# Substitutions in a minibinder against a DUF2442 domain-containing protein

The target is a DUF2442 domain-containing protein from Bacillota.

Target sequence: MLRITRVDIVDDWTLDIELSNGHLILFDTRRLLETAPGYGILRKNEVLTRPRTDGQNIFWQDGPRLTLEEIMALLNRQGDNER

Starting binder sequence: SEVYYLTYLGEEIMELIVEREGNRVDVVVKMNVNRPVSKEELIMRGAIIKEMIVEALNENGMKVDSEDVKPVWQYIQRDGDSARLTFGYEATLQ

In silico complex, binder last:
Amino acid sequence: MLRITRVDIVDDWTLDIELSNGHLILFDTRRLLETAPGYGILRKNEVLTRPRTDGQNIFWQDGPRLTLEEIMALLNRQGDNER
Amino acid sequence: SEVYYLTYLGEEIMELIVEREGNRVDVVVKMNVNRPVSKEELIMRGAIIKEMIVEALNENGMKVDSEDVKPVWQYIQRDGDSARLTFGYEATLQ
Repeated sequence: MLRITRVDIVDDWTLDIELSNGHLILFDTRRLLETAPGYGILRKNEVLTRPRTDGQNIFWQDGPRLTLEEIMALLNRQGDNER
Repeated sequence: SEVYYLTYLGEEIMELIVEREGNRVDVVVKMNVNRPVSKEELIMRGAIIKEMIVEALNENGMKVDSEDVKPVWQYIQRDGDSARLTFGYEATLQ
């Protein structure tokens, strides 16, 4: 089963996500900050710079949660999954 | 969807997949590289590709400036000593 093995932040707004198969995702969160309910808190007190993972989710203390499935769906919406 | 083929800096073939809905345009860029690609190189490629997208969209009647094209995600799929790079962008037409 595919899992998140590491999450870090780059440039204060880009998630650096490593997966168990060695794949890497760089995900720009700024659109989520502008449009998604519950993401506004990430602009406060450097919360965005402290993402955490439990292997299946990326989350912030007192903040939103993204599942790996949701992340891949965002990529798939733009045609990345059509292999 | 409209598909365009460009060459990244005279090396790799870039496949641009362009999907338009009203004044919103989604662009996905795919390329294969026959060597490992670092995170730093992925970021640099993303910035250069963004400007190539601006040019390509304008050449095809979709008027945008650099600020109108936003990177959304970048993806490295590693397979031994090779990599498949995928980049996602969103644009708002003028």

Every structure and every effect on binding described here comes from computation, not from experiment.

1. The first design makes the substitutions Q74M+I76P in the binder's fourth strand. Q74 forms a backbone hydrogen bond with target L26 and rests against it, and I76 does the same with target L24. Predicted binding is far weaker, so the starting binder remains the parent sequence. The calculation cannot place this variant reliably on the target. Proline is the likelier cause, since it lacks the amide hydrogen used in strand pairing, but this design does not separate the two changes.

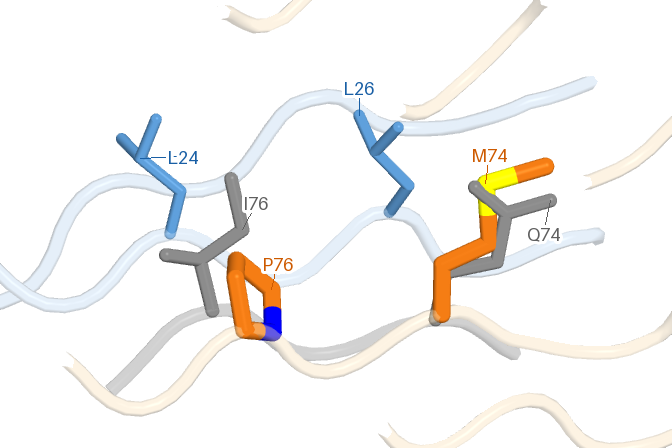
Q74M+I76P beside target L24 and L26, with old side chains in gray, new ones in orange and target residues in blue. Here and below, any dashes link polar atoms that lie close in one sampled model; the description keeps to bonds found in a majority of the models.

2. R78E reverses a charge further along the same strand, where the arginine hydrogen bonds to the backbone of target G22. The calculation strongly disfavors it, and R78 stays. No dependable bound arrangement emerges. Arginine can donate a hydrogen bond to a backbone carbonyl while a charged glutamate cannot, so the substitution plausibly releases this end of the strand.

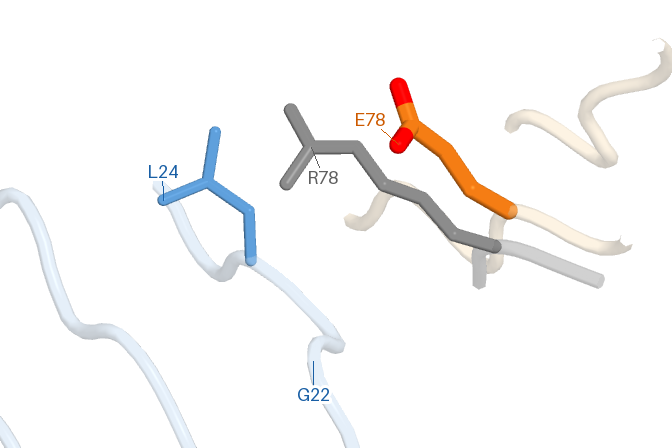
Binder R78E with target G22 and L24.

3. Q74H puts histidine in place of the glutamine that pairs with and leans on target L26. The design scores level with the parent sequence and is not kept. H74 preserves the backbone hydrogen bond but gives up the packing against L26, and binder Y75 loses contact with target L75. The backbone pairing may therefore matter more here than the side-chain contact.

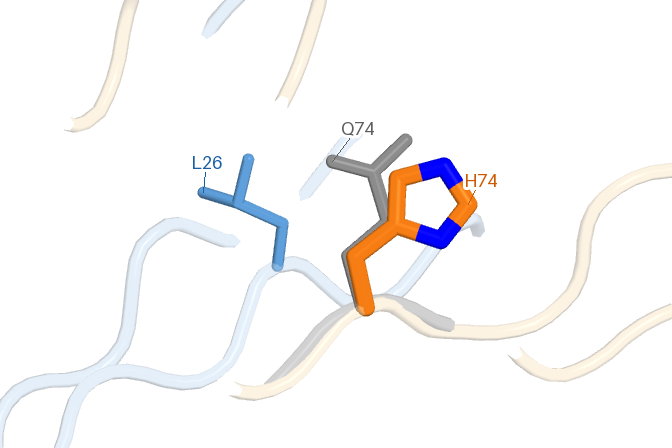
Binder Q74H with target L26.

4. K70M replaces a fourth-strand lysine that has no consistent contact with the target. It comes out ahead in the prediction and joins the parent sequence. M70 only grazes target R30, while binder R24 no longer sits close to the similarly charged target R77. With so little new packing, a likely explanation is reduced repulsion, as a positive charge is removed near a target arginine.

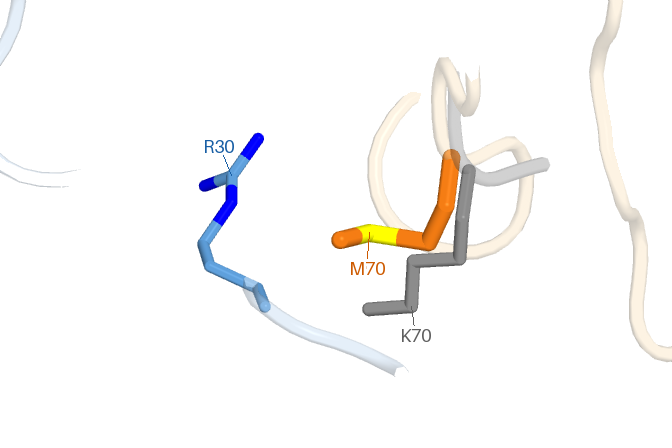
Binder K70M with target R30.

5. Q74W+Q77G changes two glutamines of the fourth strand, Q74 lying against target L26 and Q77 against target H23. The modelled interaction gets weaker, and neither substitution is retained. W74 keeps both the backbone bond and the packing with L26, whereas G77 hardly reaches H23. Glycine removes a side chain and tends to loosen a strand, which could account for the loss, although the bulky tryptophan may contribute too.

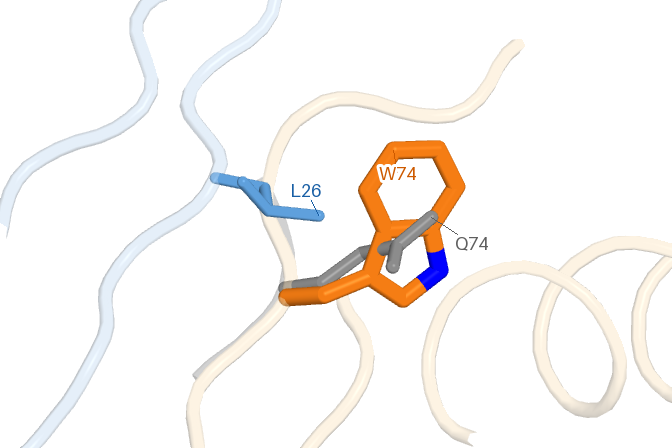
Binder Q74W with target L26.

6. In the binder's third strand, V27L enlarges a residue that makes only glancing contact with target Q78. Predicted binding is essentially unchanged, and the parent sequence keeps valine. The leucine is just as marginal to Q78, and binder Y89 loses its backbone hydrogen bond to that residue. The extra carbon apparently finds no useful target surface to cover.

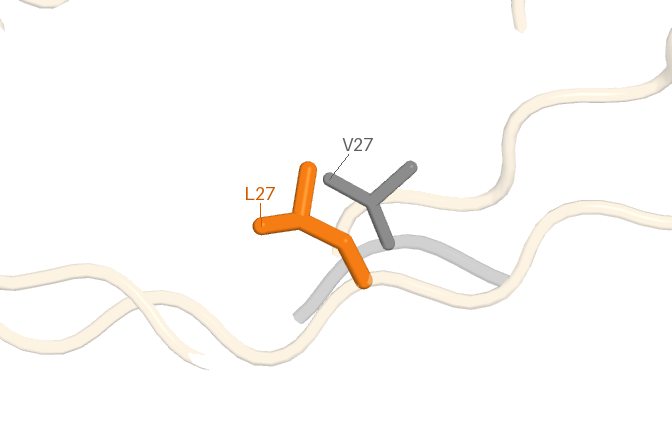
Binder V27L, with no target residue near enough to be drawn.

7. E19K reverses the charge of a second-strand glutamate that has no lasting partner on the target. The design scores far above the parent sequence and replaces it, so E19K and K70M now travel together. K19 only brushes target R77, Q78 and G79. Elsewhere, binder W73 trades target F27 for L74, binder R78 gains packing against target L24, and binder K39 and I43 lose theirs against target L26. Removing a negative charge near target D80 and E82 might help, but this tail of the target also carries arginines, and the contacts do not clearly explain so large a gain.

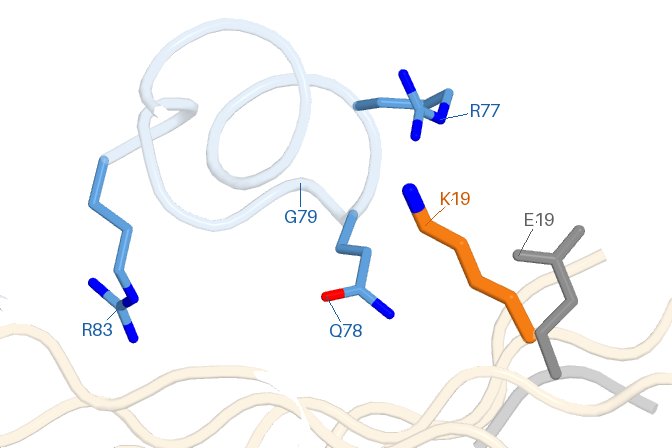
Binder E19K with target R77, Q78, G79 and R83.

8. I43V+Y75W alters both the binder's helix and its fourth strand. In the parent sequence, I43 lightly touches target V10 and D11, while Y75 hydrogen bonds to target H23 and nestles against H23, I25 and L75. The pair falls far behind in the prediction and is dropped. V43 skims target L26. W75 keeps the tyrosine's packing partners and adds target M72, but loses the hydrogen bond. The site may suit tyrosine's hydroxyl and smaller ring, though a cost from I43V cannot be excluded.

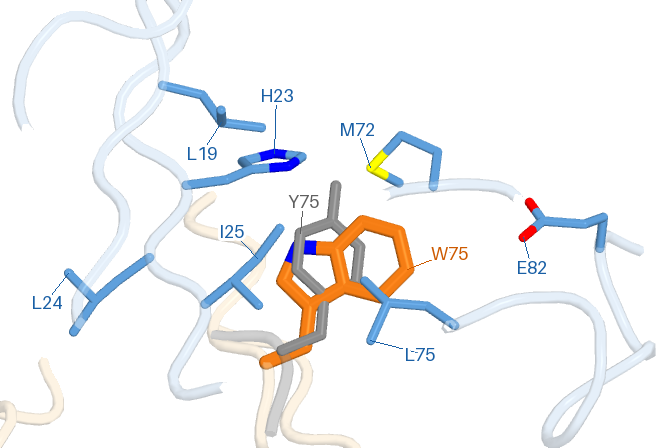
Binder Y75W with target residues including H23, I25, M72 and L75.

9. E90R acts on the binder's fifth strand, where the glutamate forms a salt bridge with target R31. Predicted binding is much weaker, and E90 is retained. The new arginine brings its positive charge close to R31, and among other shifts, binder W73 loses its packing against target L74. Turning an attraction into a repulsion is the most direct reading of the result.

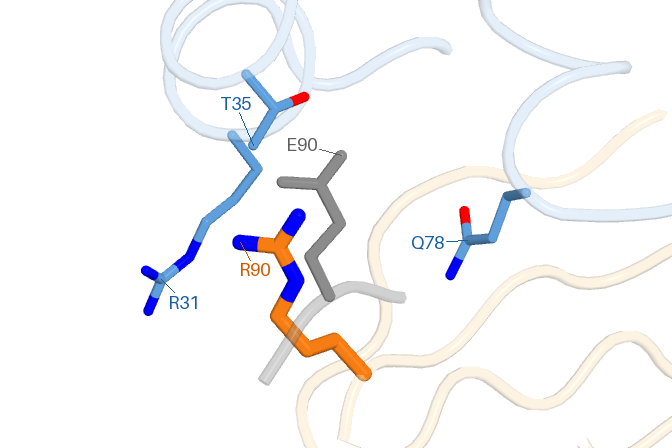
Binder E90R with target R31, T35 and Q78.

10. Q74M now appears alone, at the glutamine that pairs with target L26 and lies against it. The design scores below the parent sequence and is set aside. M74 keeps both interactions, so the contacts offer no clear cause. Since histidine is tolerated and the tryptophan-containing design loses ground, this position may prefer a polar side chain. The milder loss than in design 1 also points toward the proline there, although the parent sequences differ.

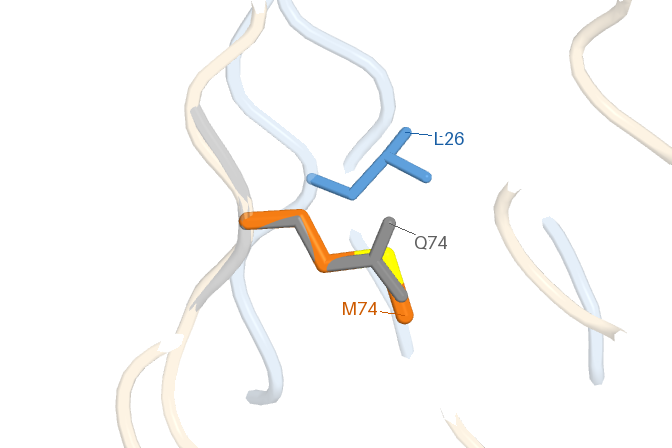
Binder Q74M with target L26.

11. V72L+I76L makes two conservative changes in the fourth strand. V72 shares a backbone hydrogen bond with target D28, and I76 both pairs with and packs against target L24. The calculation favors this design, which becomes the parent sequence. Both leucines preserve those interactions. Binder R78 adds a backbone hydrogen bond to target H23 and binder I43 regains target L26, while packing is lost between binder W73 and target L74 and between binder K39 and target D16. The strand may settle into more extensive pairing, but neither leucine can be credited alone.

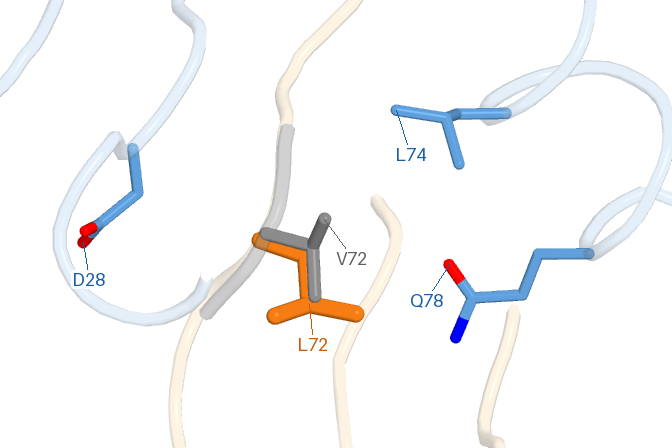
Binder V72L with target D28, L74 and Q78.

12. K39Y+E90A replaces two charged binder residues. K39, in the helix, forms a salt bridge with target D16 and rests on target L24, while E90 bridges to target R31. The modelled interaction gets weaker, so both charges stay. Y39 lies against target L24 and L26, A90 scarcely reaches R31, and binder Y75 loses its hydrogen bond to target H23. The added aromatic packing seems not to repay the lost polar interactions, though each substitution's share is unknown.

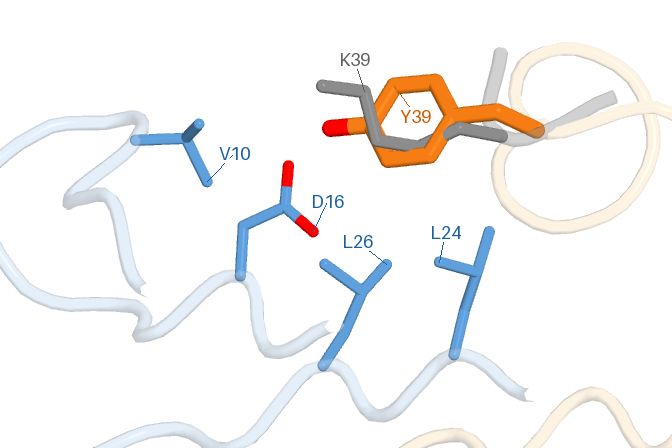
Binder K39Y with target V10, D16, L24 and L26.

13. I17V+D26E involves the second and third strands, where I17 is in faint contact with target D80 and D26 sits against target Q78. The prediction is about even, and the parent sequence stands. V17 now meets target N81 and E82, and E26 forms a salt bridge with target R77 and a hydrogen bond with N81. Binder W73 regains target L74, but binder Y89 loses its backbone bond to Q78. The target's tail may be too mobile for new contacts there to yield a net gain.

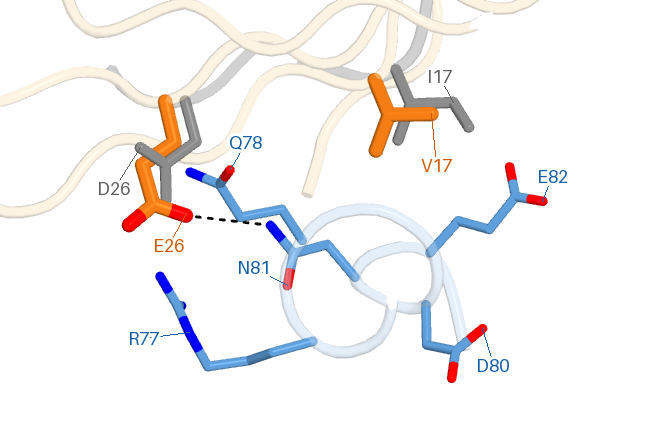
Binder I17V+D26E with target R77, Q78, D80, N81 and E82.

14. I17H puts a polar ring in place of the same isoleucine, which just reaches target D80. The calculation shows no real preference, and isoleucine stays. H17 makes no persistent contact with the target. Together with the previous design, this suggests that position 17 is peripheral to the interface.

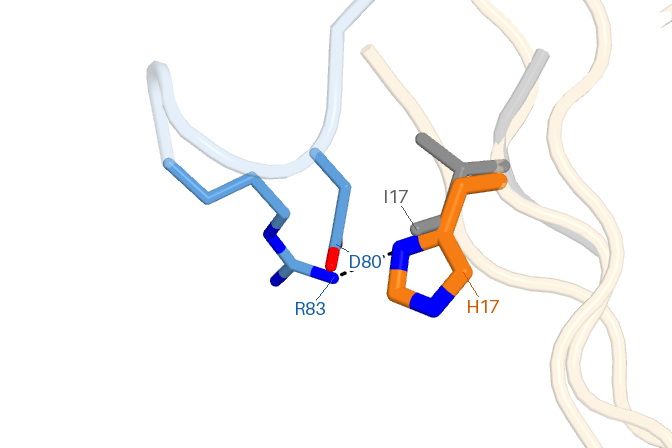
Binder I17H with target D80 and R83.

15. L72P changes the fourth-strand leucine whose backbone hydrogen bonds to target D28. The design scores far below the parent sequence and is discarded. P72 keeps that bond, presumably through its carbonyl, but the backbone bonds from binder R78 to target H23 and from binder Y89 to target Q78 disappear. Valine and leucine both fit here, so proline's constrained backbone probably distorts the strand, with effects reaching beyond its own position.

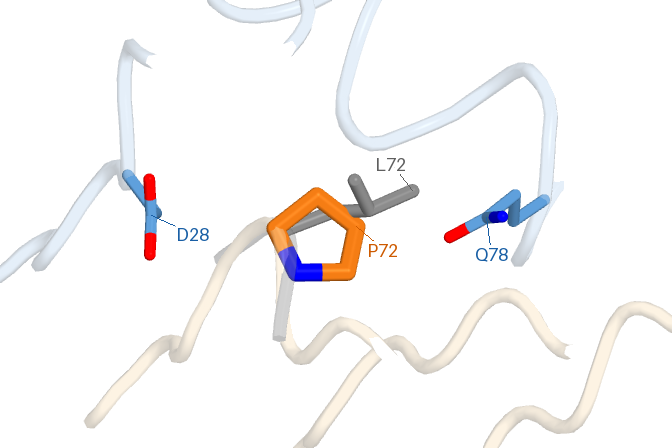
Binder L72P with target D28 and Q78.

16. Y89W enlarges a fifth-strand aromatic residue whose backbone hydrogen bonds to target Q78. Predicted binding stays about the same, and the substitution is not adopted. W89 loses the bond and retains only slight contact with Q78. Designs 6 and 13 also lose this bond without a net penalty, so it probably contributes little.

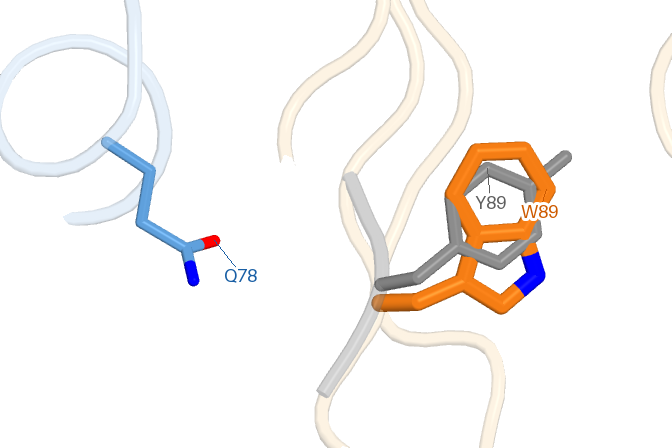
Binder Y89W with target Q78.

The best sequence overall is design 11, which carries E19K+K70M+V72L+I76L. Its predicted binding is far stronger than that of the starting binder, and its interface is modelled with confidence.

Final binder sequence: SEVYYLTYLGEEIMELIVKREGNRVDVVVKMNVNRPVSKEELIMRGAIIKEMIVEALNENGMKVDSEDVMPLWQYLQRDGDSARLTFGYEATLQ

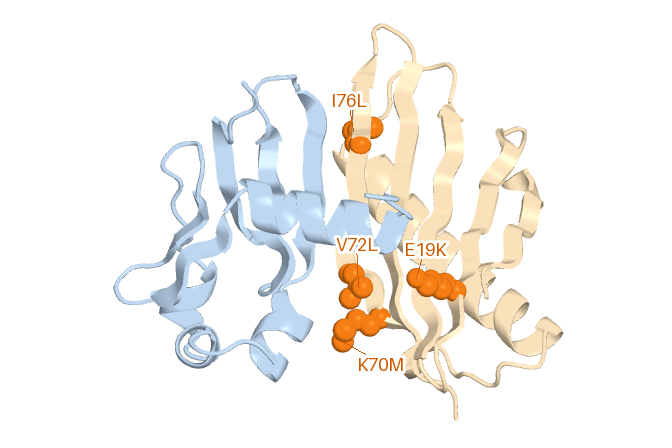
The whole final complex, with the target in pale blue, the binder in pale orange and side chains that differ from the start as orange spheres.

Against this target, the predictions favor a binder whose fourth strand pairs with the target strand running from G22 to D28. Binder positions 72, 74 and 76 make backbone bonds to target D28, L26 and L24, respectively. Leucines at 72 and 76 are favored as a pair, and position 74 does best with a polar residue, glutamine or histidine. Between them, binder W73 and Y75 cover hydrophobic target residues, including I25, F27 and L75, while hydrogen bonding to target Q78 and H23, which suits aromatic side chains with a polar group. Arginine at binder position 78 appears to secure the end of the strand at target G22.

Around that strand, the calculation favors keeping the charge pairs of binder K39 with target D16 and binder E90 with target R31, and the modelled helix sets hydrophobic L42 and I43 against target L26. It also prefers lysine to glutamate at binder position 19 and methionine to lysine at 70, although neither makes much direct contact. The changes tried at binder positions 17, 26, 27 and 89 make little difference. The predictions argue against proline in the pairing strand, charge reversal at 78 or 90, and methionine at 74. They also suggest avoiding tryptophan at 74 or 75 and glycine at 77, though that evidence comes only from paired substitutions.